Scientist: What surface does this binder cover on its target, a late competence development ComFB family protein from Oxynema?

The target sequence: MMNTRIINLTEPFVAEEIEKILETYPFHPYQQVFAHPELRQKLMAHVLSRIPNQYAVVKTPESCHIAMEKIHASIALQLDVKAAIHQGIRQLFELNADWAVGHIPSPDEPSYAASSWFG

The starting 73-residue minibinder: SRKEEYKMLKEELEKFLKEPTLDAYYFAFDVLEILAKIDKDLAELYKEYKKYDKGDPKEAKKIIKKIEKLIKQ

This is the structural model for those sequences.
């Protein structure tokens, strides 16, 4: 009946943390830059390559929640993830500065891309 | 003992003062936010300072002084 799966717990945690951290950055230009899927994927890759990834074997939603609670309780992991996110934002923004200036709408223009995957 | 956590927060704020970039400040504040969940004194500090203009070195210096008092008891 039950299917066991190996789940990478770190990726969904990092995705959640990226959303939270980007909300604290200025909308123009940071949130607009990282609304583009290719840059968002690069940020995720930057972070995952610089932190320890954690896996769990899960059978039920309850066991998945318990494993995620352990991740959320880990102060050291949370700090490592947040540090990597901030470093990644700066590095990717600096590497893409010309692109960001030429492709980001002015603050007075509608931003359809900002709502596509930041929510 | 919370002294290691207070020292960690102080060190991140000092890194911001040495190189005042937006990412350094936001990370230092994230450290404060996380530690505020497990420490009442840092929770009060976080509540007071979460509204201020991010990137202001004067606010970072004020936070450091309050942390130094907490380290000394």

Colleague: Mostly one helix, with hydrophobic I75 and L79 followed by K82, H86 and R90, plus a neighbouring patch around T24, Y25, P26 and Y30. The binder lays its second helix across both. All structures and outcomes here are computed predictions, unchecked by experiment.

Scientist: Start with K to Q at binder position 37 and D to N at 53. Neither original residue touches the target steadily. Is binding impaired?

Colleague: Not at all; it's predicted to be enhanced. Neither new residue makes a steady contact either, so the contacts don't explain the gain. This mutant becomes the best design so far, and further edits build on it.

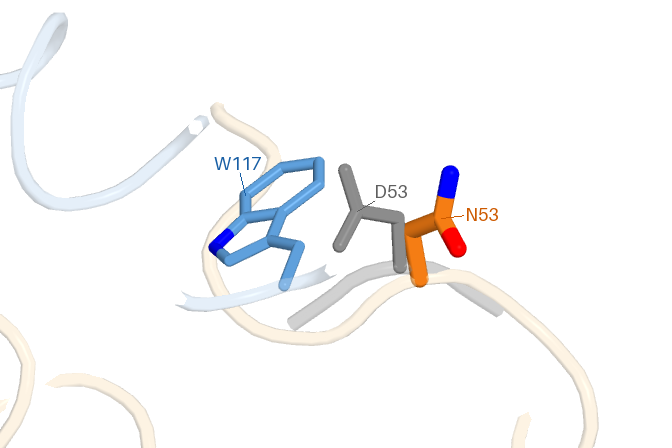
D to N at 53 with target W117, the old binder laid onto the new pose; old side chains are gray, new ones orange and target residues blue. The close-ups each come from a single predicted structure, whose polar contacts are dashed; the text counts only contacts that most of the models share.

Scientist: In the second helix, D30 lies against target K82 and hydrogen-bonds to H86, while L35 has no steady partner. Tighter or looser after D to S at 30 and L to Y at 35?

Colleague: Much looser, by prediction, with no reliable placement on the target. Losing the acid beside K82 or adding a bulky ring could be responsible. Both edits are dropped.

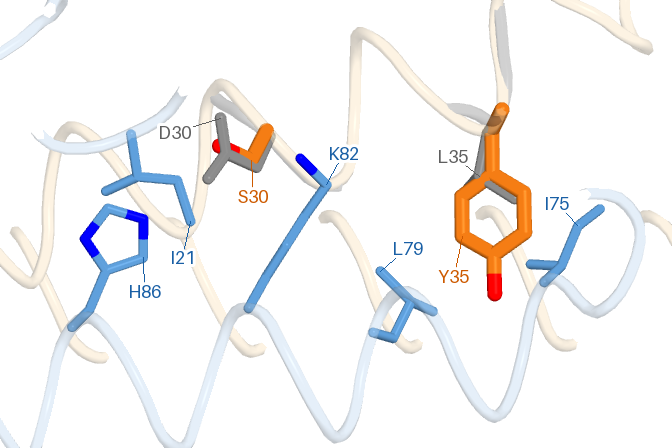
D to S at 30 and L to Y at 35, with target L79, K82 and H86.

Scientist: What might D to S at 30 do alongside D to P at 23? D23 rests against target H86 and R90.

Colleague: Probably weaken binding greatly; the prediction settles on no clear arrangement. Removing both acids facing this basic stretch may cost too much in this setting.

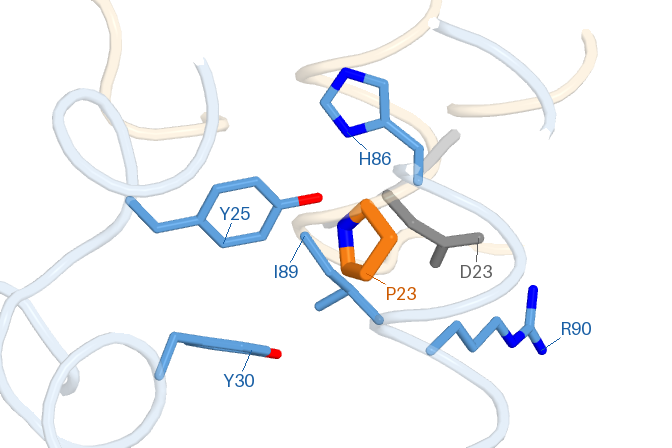
D to P at 23, with target Y25, Y30, H86 and R90.

Scientist: What would you expect from D to P at 23 with F to S at 27? The F27 ring covers target K82, A83 and H86.

Colleague: Expect far weaker binding, again without a dependable pose. Serine offers much less surface than phenylalanine, but its effect can't be separated from the proline's.

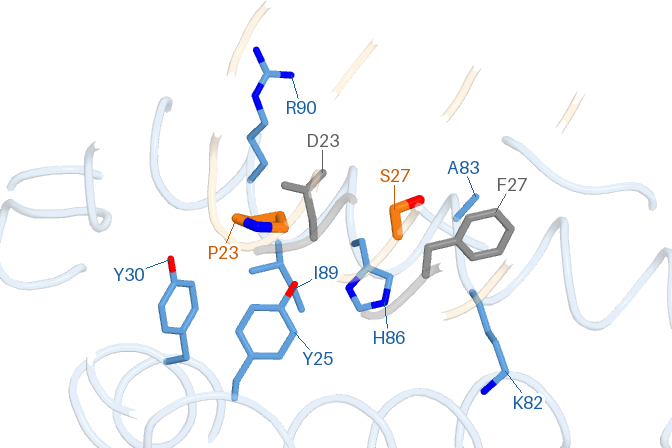
D to P at 23 and F to S at 27, with target Y25, K82, A83, H86 and R90.

Scientist: What consequence do D to E at 30, facing target K82 and H86, and D to W at 56, a loop position without steady contacts, have?

Colleague: Predicted binding becomes much weaker, and the binder's position is uncertain. Glutamate keeps the charge but may be too long to meet H86, or tryptophan may disturb the loop.

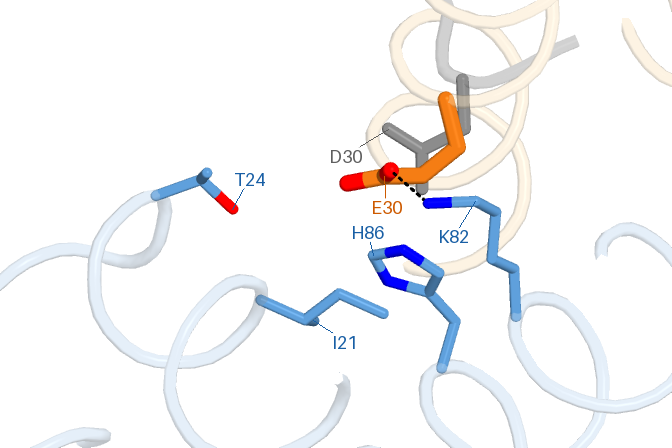
D to E at 30, with target T24, K82 and H86.

Scientist: Take D to P at 23, beside target H86 and R90, with I to V at 34, which touches I75, L79 and K82. Is binding impaired?

Colleague: No, the prediction is that it's enhanced. P23 meets target Y25 and R90, and V34 keeps isoleucine's partners while reaching Q78. Binder Q37 now touches I75 and hydrogen-bonds to Q78, although Y26 loses contact with H86. Proline suits the start of a helix, and the smaller valine may let that helix settle closer. Both join the best design so far.

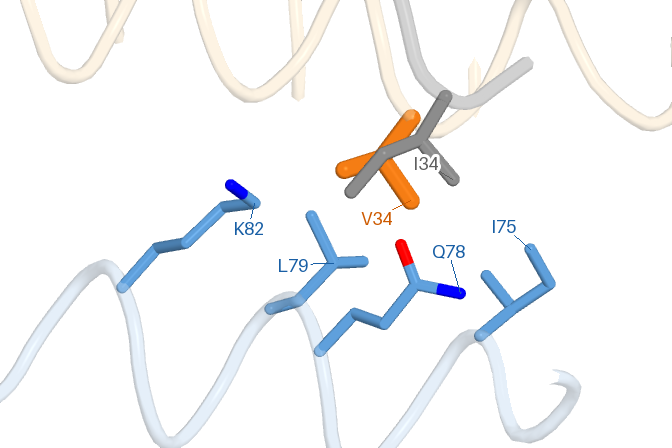
I to V at 34, with target I75, Q78, L79 and K82.

Scientist: Tighter or looser after F to S at 27 and I to V at 38? F27 still covers target K82, A83 and H86, and I38 touches I75.

Colleague: Far looser in the prediction, which can't place the binder convincingly. Trimming hydrophobic side chains at separate points may leave too little support.

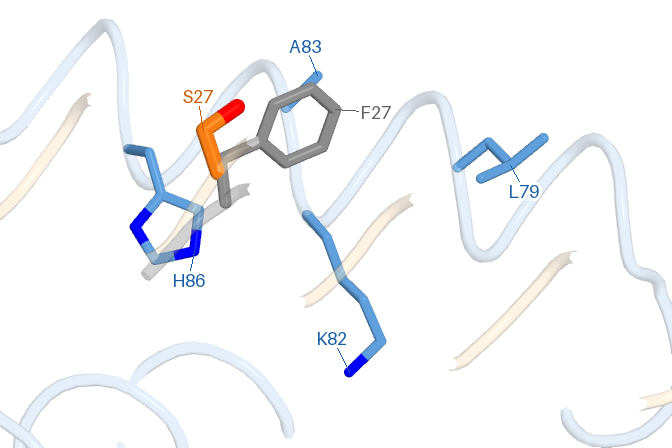
F to S at 27, with target L79, K82, A83 and H86.

Scientist: What would F to S at 27 do with L to P at 22 instead? L22 leans on target P26 and Y30.

Colleague: Probably weaken binding considerably. P22 is modelled against target Y25, Y30 and W117, S27 keeps only H86, and binder D30 also presses against H86. Consecutive prolines may distort the start of the helix, and the ring's contacts with K82 and A83 are gone.

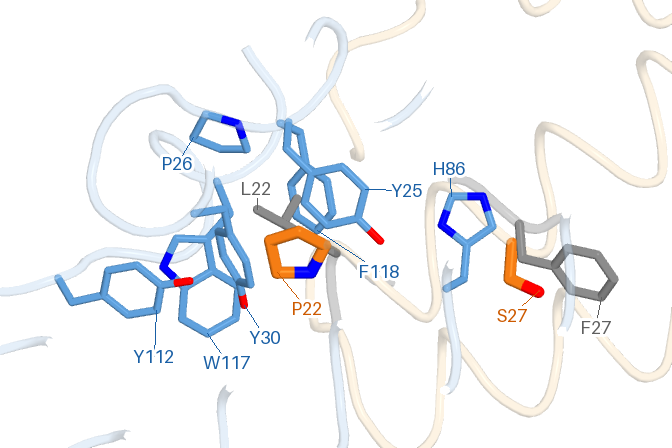
L to P at 22 and F to S at 27, with target Y25, P26, Y30, H86 and W117.

Scientist: What would you expect from P to I at 20 and D to E at 56, both loop positions with no lasting target contact?

Colleague: Expect much weaker binding, with no trustworthy pose. Contacts don't account for it, though P20 may help shape the loop leading into the binding helix.

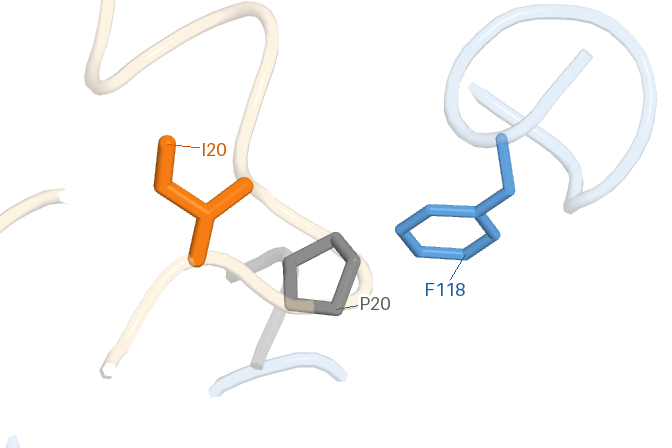
P to I at 20 with target F118, the mutant laid onto the earlier design's pose.

Scientist: What follows from E to K at 19 and Y to V at 26? E19 currently has no steady partner; Y26 touches target T24 and Y25 and hydrogen-bonds to the T24 backbone.

Colleague: Computed binding becomes far weaker, and no clear complex emerges. Valine can't supply that hydrogen bond, and lysine could be repelled by target R90. Either might matter.

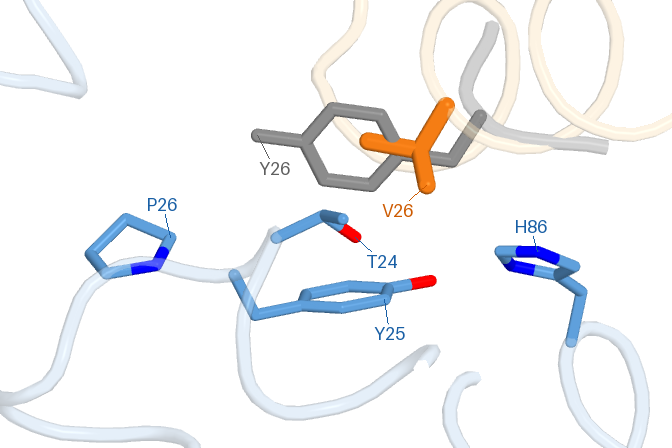
Y to V at 26, with target T24, Y25, P26 and H86.

Scientist: Is binding impaired by F to S at 27 together with D to S at 30? Between them, the old residues touch target K82, A83 and H86, with D30 hydrogen-bonding to H86.

Colleague: Not at all; it's predicted to be enhanced. S27 touches H86, while S30 preserves the K82 contact and the bond to H86. The backbone of binder Y26 gains a hydrogen bond to H86, although Y26 rests less on T24 and L22 leaves target Y30. Shrinking both side chains may let H86 approach the backbone. Each serine fared badly without the other, suggesting cooperation, though those mutants carried other edits. The pair is carried forward.

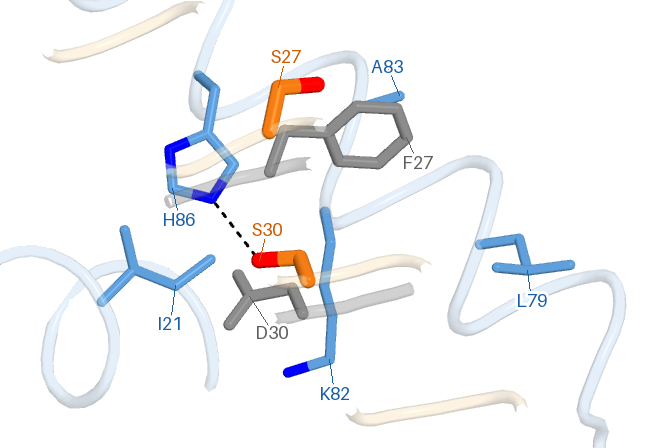
F to S at 27 and D to S at 30, with target K82, A83 and H86.

Scientist: E19 now forms a salt bridge with target R90, and L22 touches P26. Tighter or looser after E to L at 19 and L to N at 22?

Colleague: Much looser, as modelled. L19 has no steady contact and N22 moves to target Y30. Binder Y26 picks up T24 and P26, but that apparently can't offset losing the charge pair and leucine's hydrophobic contact.

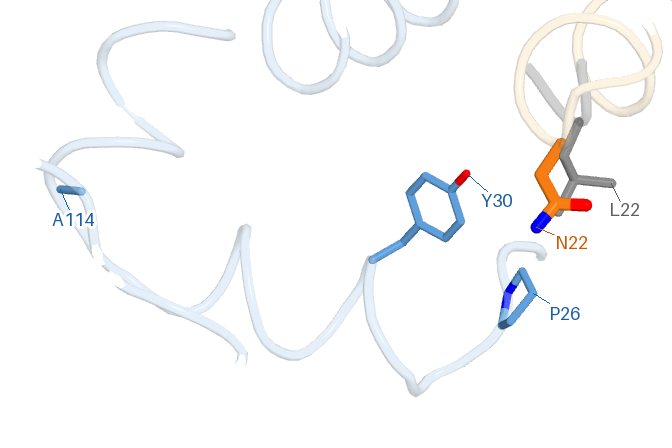
L to N at 22, with target P26 and Y30.

Scientist: How about E to D at 19, again at that salt bridge, with T to A at 21, a loop residue that only grazes target R90?

Colleague: They probably strengthen binding. The modelled pose shifts, D19 retains the salt bridge, and A21 settles against R90. Shorter side chains may bring the loop closer to the arginine, though neither edit can claim the credit alone. This is now the best design so far.

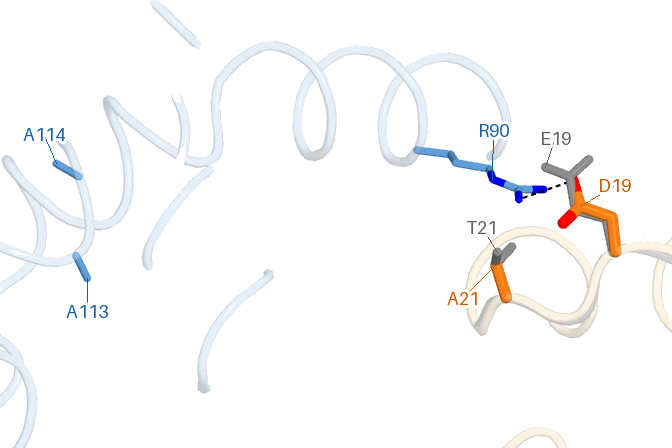
E to D at 19 and T to A at 21, with target R90, A113 and A114.

Scientist: What would you expect from P to D at 23 and V to Y at 31? P23 touches target Y25, Y30 and R90, and V31 touches L79.

Colleague: Expect far weaker binding. D23 forms a salt bridge with R90, Y31 lies on K82 and A83, and the pose shifts. Binder E5 reaches L79 and Y26 regains T24, but the Y26 backbone bond to H86 disappears. The bulky tyrosine may pry the helices apart, and aspartate gives up proline's aromatic neighbours.

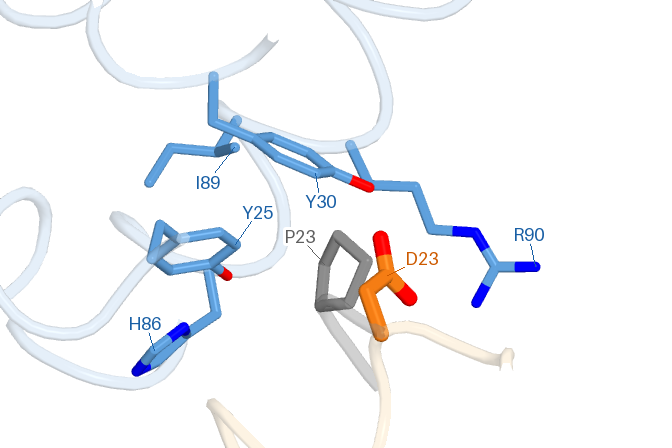
P to D at 23, with target Y25, Y30, H86 and R90.

Scientist: What consequence do V to A at 34 and Q to V at 37 have? V34 sits among target I75, Q78, L79 and K82; Q37 touches I75 and hydrogen-bonds to Q78.

Colleague: Predicted binding becomes much weaker, with no secure placement. Alanine may underfill the site, and valine at 37 can't make glutamine's hydrogen bond.

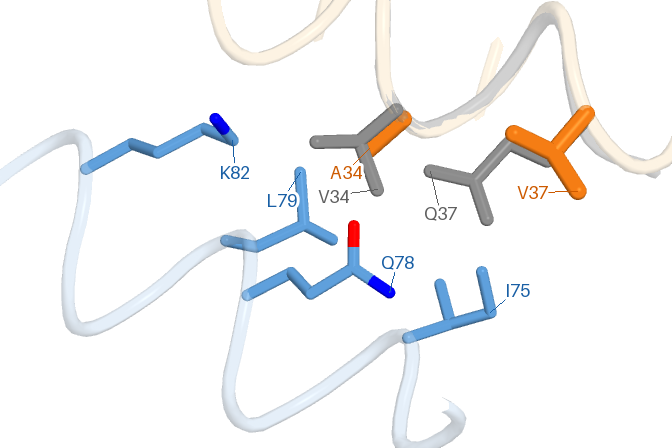
V to A at 34 and Q to V at 37 with target I75, Q78, L79 and K82, the mutant laid onto the earlier design's pose.

Scientist: Is binding impaired by S to H at 30 and E to H at 33? S30 contacts target K82 and H86, and E33 forms a salt bridge with K82.

Colleague: Yes, severely, according to the prediction, and the pose is unresolved. Histidine may crowd position 30, and at 33 it removes the negative charge facing K82.

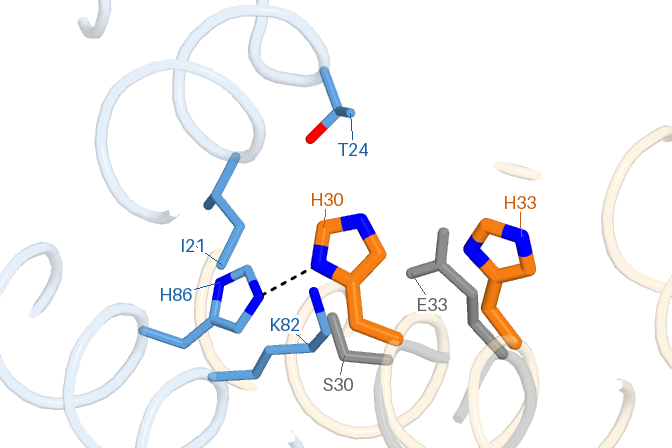
S to H at 30 and E to H at 33, with target T24, K82 and H86.

Scientist: Tighter or looser after D to Y at 19, the partner of target R90, and V to I at 34, in the patch from I75 to K82?

Colleague: Far looser is the prediction, with no firm arrangement. Earlier designs accommodate isoleucine, so losing the acid to a bulky ring is a plausible cause, although the fit at 34 may have changed since.

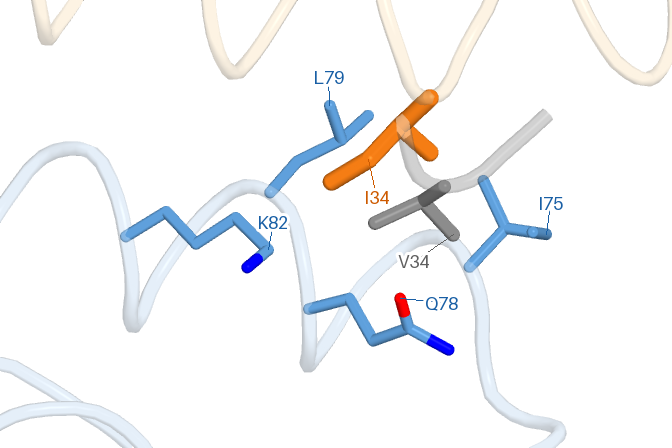
V to I at 34, with target I75, Q78, L79 and K82.

Scientist: What would S to D at 30 and L to R at 35 do? S30 hydrogen-bonds to target H86 beside K82, and L35 just brushes L79.

Colleague: Probably weaken binding greatly; the model finds no convincing pose. Aspartate at 30 again fares badly alongside S27, fitting the idea that the serines cooperate, but arginine could also disrupt the binder's own packing.

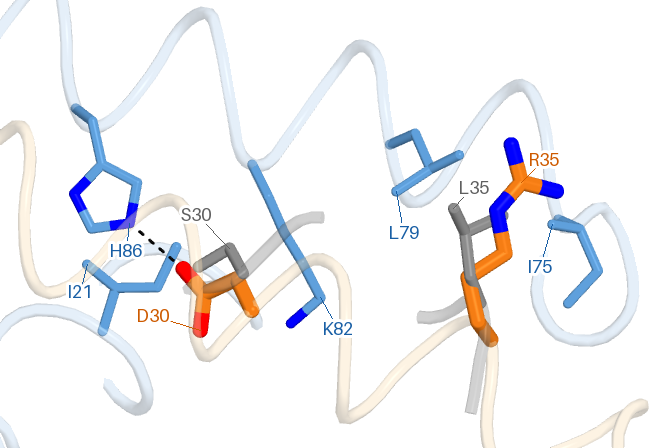
S to D at 30 and L to R at 35, with target L79, K82 and H86.

Scientist: Which design comes out best overall?

Colleague: The one carrying D19, A21, P23, S27, S30, V34, Q37 and N53. Its interface is modelled confidently, and it is predicted to bind far better than the starting design.

Its sequence: SRKEEYKMLKEELEKFLKDPALPAYYSAFSVLEVLAQIDKDLAELYKEYKKYNKGDPKEAKKIIKKIEKLIKQ

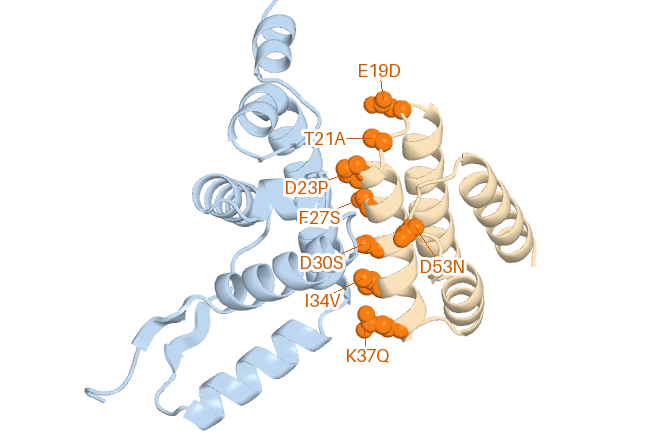
The final complex, with the target pale blue, the binder pale orange and side chains that differ from the start as orange spheres.

Scientist: So what does this target want from a binder?

Colleague: The predictions favor a close-fitting helix. Against target I75 and L79, they favor moderate hydrophobic side chains: binder M8, V31, V34 and I38, with Q37 hydrogen-bonding to Q78. Target K82 pairs with an acid at 33, and H86 suits serines at 27 and 30 together. Target R90 takes an acid at 19 and compact residues at 21 and 23, while binder L22, P23 and Y26 cover the patch around target Y25.

Since the edits come in pairs, individual blame is uncertain. Still, the predictions argue against bulk at 30 or 31, introducing just one of the serines, replacing P20, L22 or Y26, and giving up the polar partners of target Q78, K82 and R90.